Interviewer: The target is a putative transcriptional regulator, or possibly one domain of it: MNANLAPKKLRVRASVLDQARRLCGFTSDEQLGAELGLSSTTVRNLRHGRTSPTLITALKISRLAGVPIEGLIVEQADESAPAA

The starting minibinder is: GESDEEFFEEAERFLRSPRGRRKLREFVLEEARERGEEITEEELERRVEALIAVLFRILRDDHEDNGTPPEVLIREMEEFLQ

Here is the predicted structure of the unmutated complex.
């Protein structure tokens, strides 16, 4: 079994979403969502690691947060996640 | 439809091609310019390699998580690279 091929998903770092909100002056995920063209539910799903971003969404987040795309992504090896 | 694996193989091959790498380099350099950053050639190559890996994974994960059809993924990639 090749463990390096285990399915891991790329997710948006929640801290990058917070930085986008901070730099834009947004006080809610609803405001951030409006800027991204996304519902607040979709933004929350991204924040909680439930869904992967589309390429276009990743680009928009990158520009708002001032972070290159490769810096806004984390693999789903969430070391703080409750494994049990 | 064609096999999804054939699509992802083509997408990765394009991103790693000389033309794809040139467009990714241009993207990274433009981002750095907008931020007032200077990037060494070594850092540029490293960021391009990281970007290729991340872009491929974003496209695959979007397909698997959201069921995004390959033709939409191609359109997004083309928009990104113009």
């Amino acid at each position: 079994m090749n463990a390096n091929l285990a399915p891991k998903k790329l997710r948006v770092r929640a801290s990058v979403l917070d930085q986008a909100r901070r730099l834009c002056g947004f006080t809610s995920d609803e405001q951030l969502g409006a800027e991204l063209g996304l519902s607040s539910t979709t933004v929350r799903n991204l924040r909680h690691g439930r869904t992967s971003p589309t390429l276009i969404t990743a680009l928009k987040i990158s520009r708002l947060a001032g972070v290159p795309i490769e810096g806004l992504i984390v693999e789903q090896a969430d070391e703080s996640a409750p494994a049990a | 439809g064609e096999s999804d694996e054939e699509f992802f193989e083509e997408a990765e091959r394009f991103l790693r091609s000389p033309r794809g790498r040139r467009k990714l380099r241009e993207f990274v350099l433009e981002e750095a310019r907008e931020r007032g950053e200077e990037i060494t050639e070594e850092e540029l190559e490293r960021r391009v390699e990281a970007l290729i890996a991340v872009l491929f994974r974003i496209l695959r994960d979007d397909h698997e998580d959201n069921g995004t059809p390959p033709e939409v993924l191609i359109r997004e990639m083309e928009e990104f690279l113009q």

Designer: All structures and outcomes here are predicted by a model, without experimental confirmation.

Interviewer: What happens with R47Q, E76D and F80Y?

Designer: The modelled interface deteriorates sharply. In the baseline, our best design so far, Arg47 forms a salt bridge with target Glu70, Glu76 touches target Ile56, and Phe80 covers target Leu55, Leu59 and Ile69. Losing a charge and bringing a hydroxyl to that hydrophobic patch could both hurt, but the new design has no reliable placement to examine.

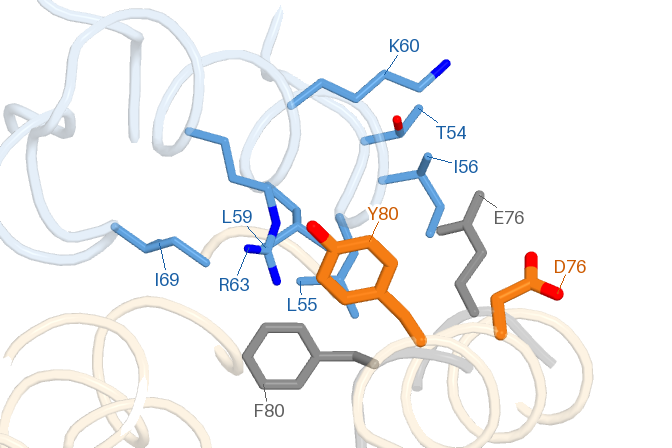
F80Y and E76D overlaid on the earlier pose near target Leu55, Ile56 and Leu59, with old side chains gray, new ones orange and target residues blue. Only one of the repeated predictions is pictured each time, with dashes for its possible hydrogen bonds; the description keeps to bonds found in a majority of the models.

Interviewer: And I58P with F80I?

Designer: Predicted binding is greatly reduced. The binder's Ile58 and Phe80 both meet target Leu55 in the baseline. Proline probably disrupts the third helix, while isoleucine offers less surface than a phenyl ring. The model cannot position this design with any certainty.

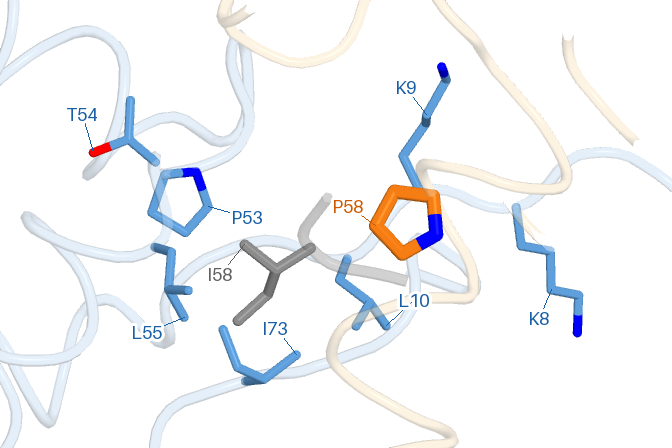
I58P overlaid on the earlier pose, near target Leu10, Pro53 and Leu55.

Interviewer: How about D62N, D65Y and E76M?

Designer: They rank far worse, leaving no trustworthy pose. The binder's Asp62 only grazes target Thr54 and Glu76 touches target Ile56, but Asp65 forms salt bridges with target Lys9 and Arg11 and a hydrogen bond to target Ser52. Tyrosine cannot supply that charge, which may contribute.

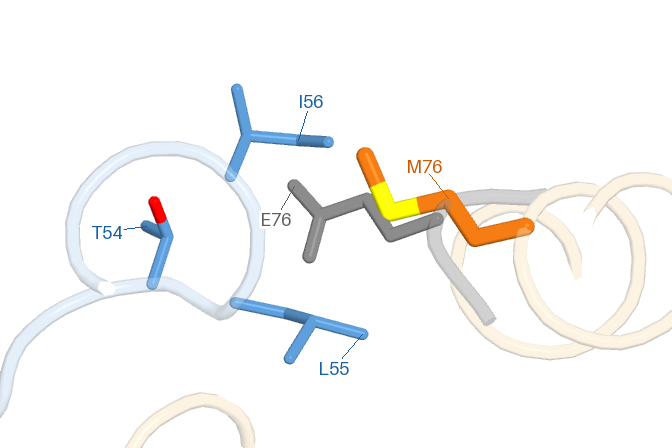
E76M overlaid on the earlier pose, beside target Thr54, Leu55 and Ile56.

Interviewer: What do I58L, D61H and D65A do?

Designer: They are predicted to be damaging. The binder's Ile58 originally touches target Leu55, Asp61 hydrogen-bonds to the backbone of target Leu10, and Asp65 pairs with target Lys9 and Arg11. Two acids disappear beside a basic stretch of target, though the uncertain pose leaves the cause open.

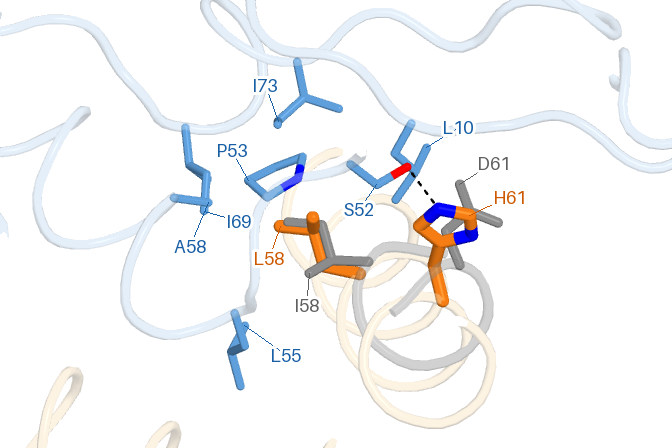
I58L and D61H, with target Leu10, Pro53 and Leu55.

Interviewer: Suppose the changes are E34L, I58R and E76Q?

Designer: Those are expected to reduce affinity substantially. Leucine cannot keep Glu34's salt bridge to target Arg63, glutamine neutralizes the side chain beside target Ile56, and arginine brings a charge where Ile58 meets target Leu55. Burying that charge could be costly, but no dependable arrangement emerges.

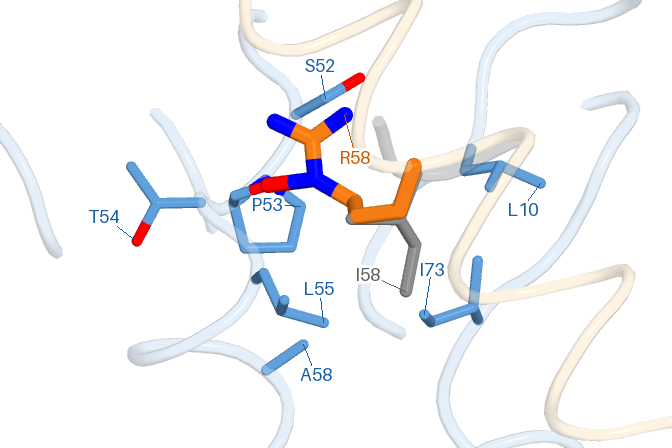
I58R, with target Leu10, Pro53 and Leu55.

Interviewer: What about D61E and D65I?

Designer: The design ranks much worse, and its placement is unresolved. Glutamate keeps Asp61's charge but lengthens the side chain that bonds to target Leu10's backbone. Isoleucine removes the carboxylate that Asp65 offers target Lys9 and Arg11. Either could upset this polar edge.

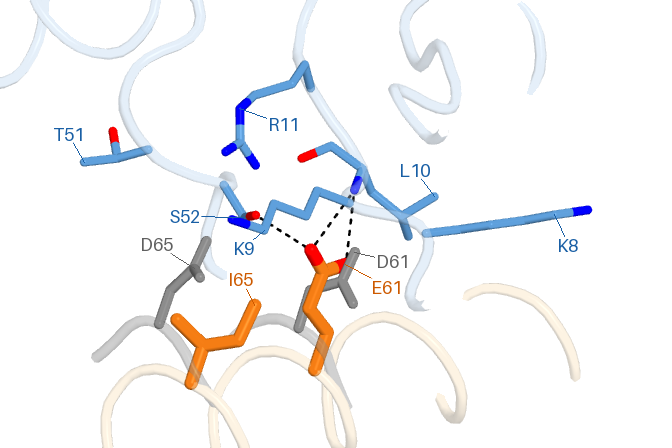
D61E and D65I, with target Lys9, Leu10, Arg11 and Ser52.

Interviewer: How does I58L fare alongside E64K?

Designer: Predicted binding is reduced. The binder's Leu58 trades contact with target Leu55 for target Leu10, Pro53 and Ile69. Lys64 loses the glutamate's salt bridge to target Lys9, and the binder's Asp65 loses its own. Placing a positive charge near a target lysine is a plausible cause. The starting design remains the baseline.

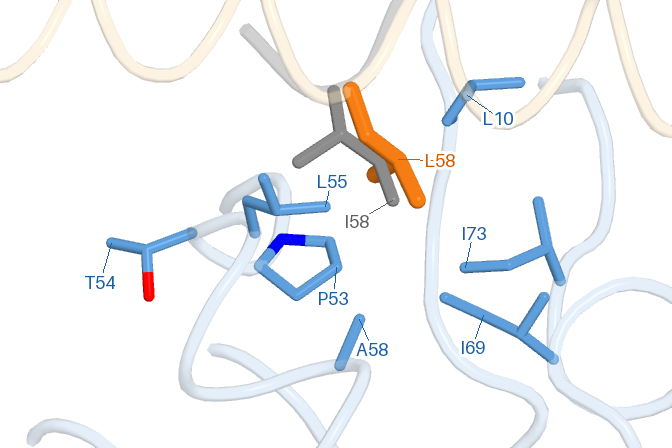
I58L, with target Leu10, Pro53, Leu55 and Ile69.

Interviewer: And E31N with L51M?

Designer: The modelled interface improves, and both changes carry forward. In the second helix, Glu31 only skims target Ser62 and Pro68, whereas the shorter, neutral Asn31 hydrogen-bonds to that serine. Met51 keeps the leucine's contact with target Ile69, and the binder's Leu55 now reaches target Leu59 and Ile69. Either the new bond or the adjusted packing could be responsible.

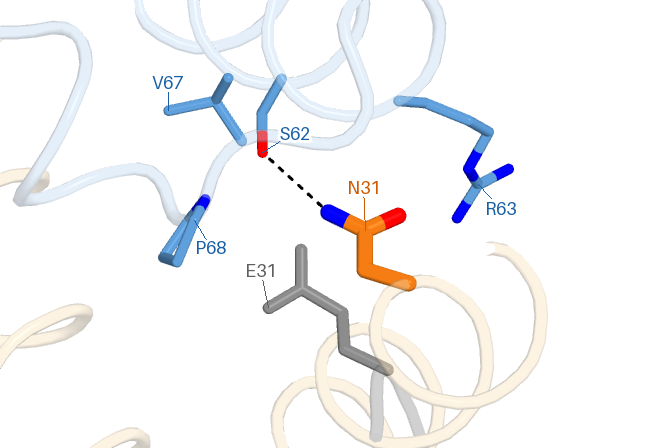
E31N, with target Ser62, Arg63 and Pro68.

Interviewer: What comes of M51V and D62M?

Designer: That pair is predicted to be severely damaging, and the model finds no convincing pose. Valine may be too short to replace Met51 against target Ile69. The binder's Asp62 has only a faint contact with target Thr54, yet a larger hydrophobic residue there could also interfere.

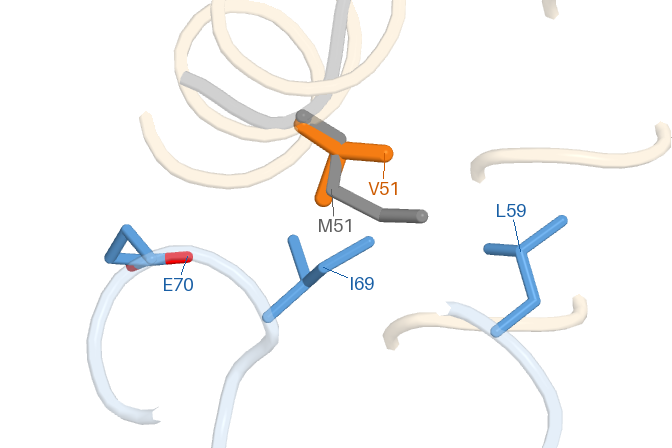
M51V, with target Leu59, Ile69 and Glu70.

Interviewer: How do V54T, L55I and D61H turn out?

Designer: They are expected to enhance affinity, so all three join the baseline. Thr54 keeps the valine's contacts with target Ile69, Glu70 and Ile73, while the binder's Ile55 retains only target Leu55. Asp61 has little contact by this stage, but His61 lies against target Lys9 and Leu10 and hydrogen-bonds to target Lys8's backbone. Its ring offers both surface and polar atoms, which may suit this strand. Unlike the earlier D61H design, this one keeps Asp65.

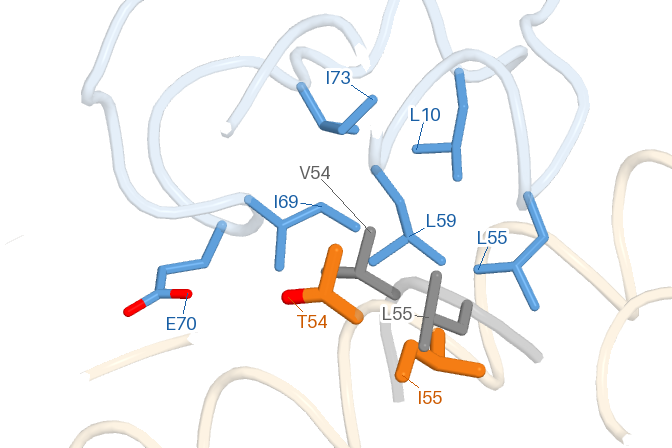
V54T and L55I, with target Leu55, Leu59, Ile69, Glu70 and Ile73.

Interviewer: What is the effect of R35D, T54M and L59M?

Designer: The modelled interface deteriorates markedly. The binder's Arg35 rests against target Gly66, which the short aspartate scarcely reaches. Met54 still meets target Ile69, Glu70 and Ile73, and Met59 still meets target Leu55. So much is preserved that the contacts hardly explain a drop this large.

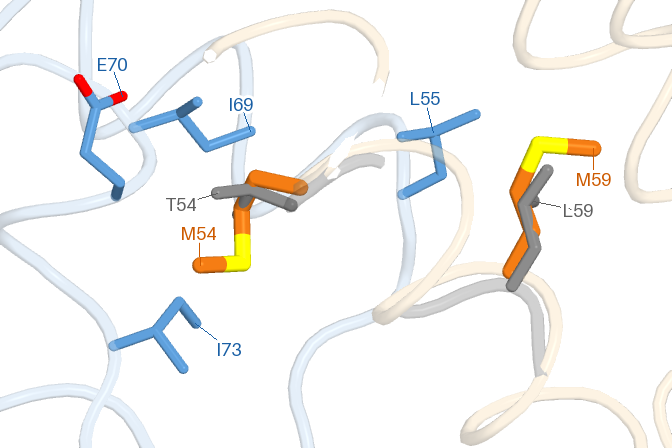
T54M and L59M, with target Leu55, Ile69, Glu70 and Ile73.

Interviewer: And M51I, E76S and F80Y together?

Designer: Predicted binding is strongly reduced. Ile51 keeps the methionine's contact with target Ile69, but Ser76 loses the glutamate's contact with target Ile56. Tyr80 touches that isoleucine as well as target Leu59. Both F80Y designs also shorten binder residue 76, so I cannot single out the hydroxyl.

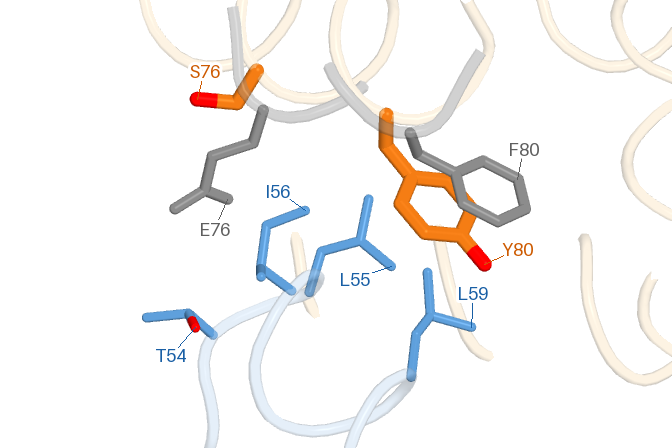
F80Y and E76S, with target Leu55, Ile56 and Leu59.

Interviewer: What about N31Y with R47H?

Designer: It ranks far below the baseline. Tyr31 gives up the asparagine's hydrogen bond to target Ser62 and lies along target Gly66, Val67 and Pro68, bonding to the glycine's backbone. His47 hydrogen-bonds to target Glu70, which Arg47 by now only brushes. The serine bond may matter, or the ring may crowd the loop; added contacts alone guarantee nothing.

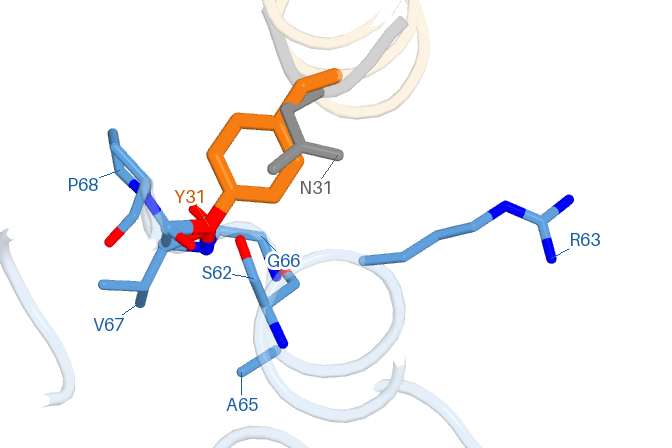
N31Y, with target Ser62, Gly66, Val67 and Pro68.

Interviewer: How do F27Y and M51L compare with the baseline?

Designer: They rank worse. Phe27 touches target Leu59 and Ser62, but Tyr27 keeps only the leucine, and the binder's Asn31 loses its bond to the serine. Leu51 still meets target Ile69. The added hydroxyl may disturb the fit around the serine, although the return to leucine could contribute.

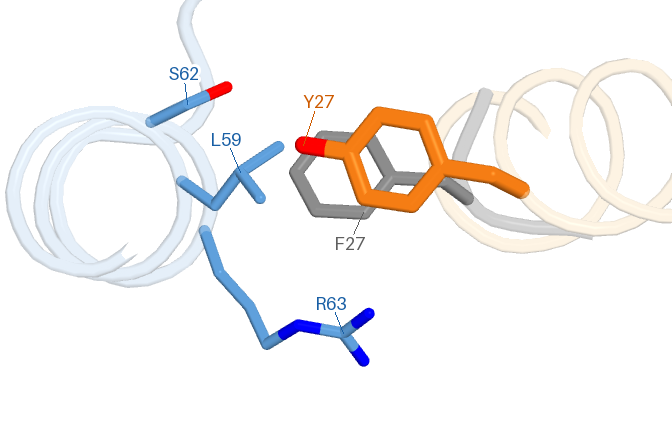
F27Y, with target Leu59, Ser62 and Arg63.

Interviewer: What happens with E34Q and I58L?

Designer: The pair is predicted to be advantageous and enters the baseline. Glu34 now makes only marginal contact with target Arg63, whereas Gln34, whose amide can donate a hydrogen bond, engages that arginine's backbone and touches target Gly66. The binder's Leu58 adds target Ile73 to its contacts with target Leu10, Leu55 and Ile69. The earlier I58L designs also remove acids near target Lys9, so the value of leucine may depend on its surroundings.

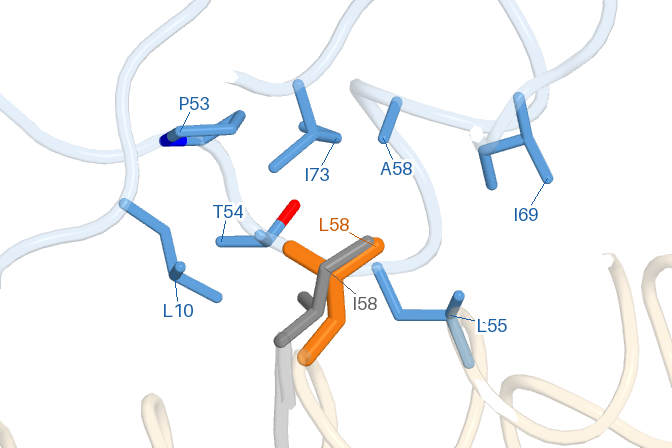
I58L, with target Leu10, Leu55, Ile69 and Ile73.

Interviewer: And G1S, R57K and M77L?

Designer: Predicted binding is essentially unchanged, so the baseline stays. Binder residue 1 has no lasting target contact either way. Lys57 keeps the arginine's salt bridge to target Glu75 while losing contact with target Leu10, and Leu77 replaces methionine against target Leu55. Preserving charge and hydrophobic character seems sufficient here.

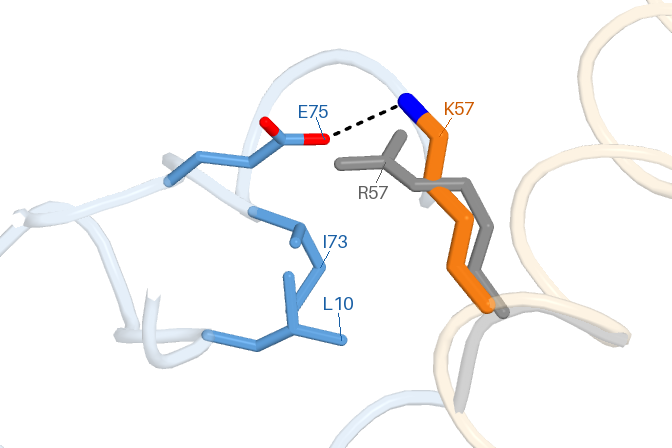
R57K, with target Leu10, Ile73 and Glu75.

Interviewer: What do F27H and I55T give?

Designer: A large expected reduction in affinity. Phe27 spans target Leu59, Ser62 and Arg63, while His27 leaves the leucine and hardly reaches the others. Thr55 only grazes target Leu55, which Ile55 contacts well. Both changes put smaller, polar groups against hydrophobic surface, probably weakening the packing.

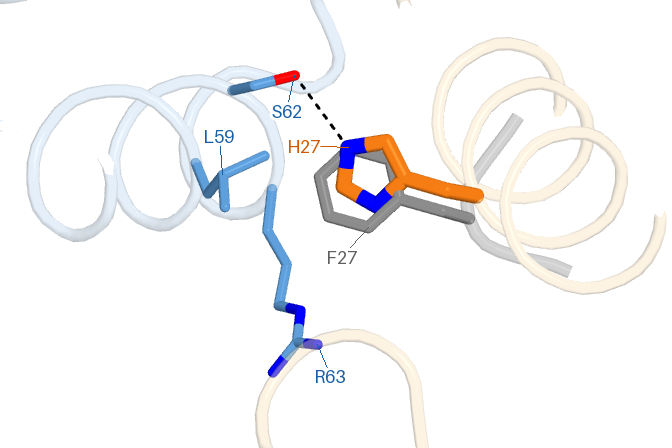
F27H, with target Leu59, Ser62 and Arg63.

Interviewer: And F27N with R57Y?

Designer: The modelled interface deteriorates greatly. Asn27 keeps none of the phenylalanine's contacts, and the binder's Asn31 and Gln34 lose their hydrogen bonds to the target backbone. Tyr57 touches target Leu10 but cannot form the salt bridge with target Glu75. The ring at binder position 27 may support its polar neighbors, though the lost charge could matter too.

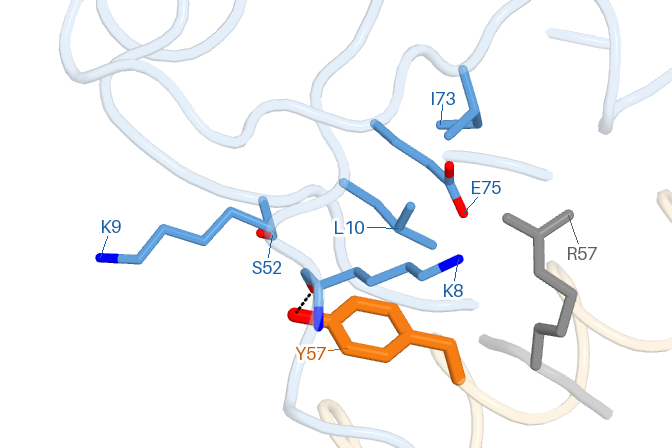
R57Y, with target Leu10, Ile73 and Glu75.

Interviewer: Which design comes out best overall?

Designer: The one carrying E31N, E34Q, L51M, V54T, L55I, I58L and D61H. It ranks far better than the start, and its interface is predicted with confidence: GESDEEFFEEAERFLRSPRGRRKLREFVLENARQRGEEITEEELERRVEAMIATIFRLLRHDHEDNGTPPEVLIREMEEFLQ

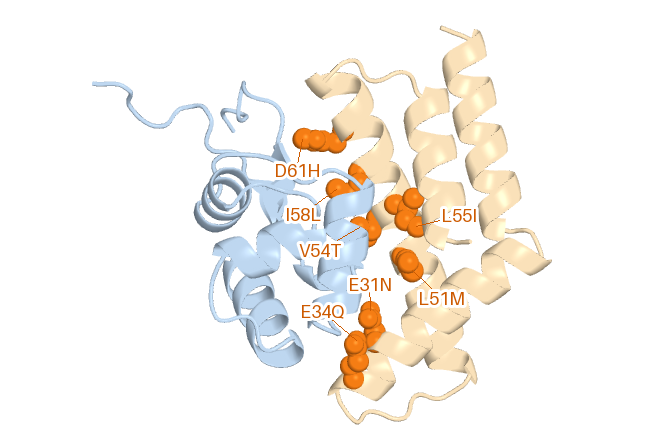
The final complex, with the target pale blue, the binder pale orange and side chains that differ from the start shown as orange spheres.

Interviewer: What does this target want from a binder?

Designer: The predictions favor a hydrophobic center over target Leu10, Leu55, Ile56, Leu59, Ile69 and Ile73. The binder supplies it with Phe27 and Phe80, Met51, Ile55, Leu58 and Leu59, plus methionine or leucine at 77. Its small Thr54 sits between target Ile69 and Glu70.

Around that center, they favor the binder's neutral amides Asn31 and Gln34 bonding to target Ser62 and Arg63, with Arg35 against target Gly66. At the other edge, they favor a positive residue at binder position 57 for target Glu75, His61 along the target's Lys9 and Leu10, and Asp65 for that lysine's charge.

They weigh against proline or arginine at binder position 58, polar replacements for its phenylalanines or Ile55, shortening Glu76, and removing or reversing the charges at 64 and 65. Since the changes always come in groups, these preferences are inferences about each position.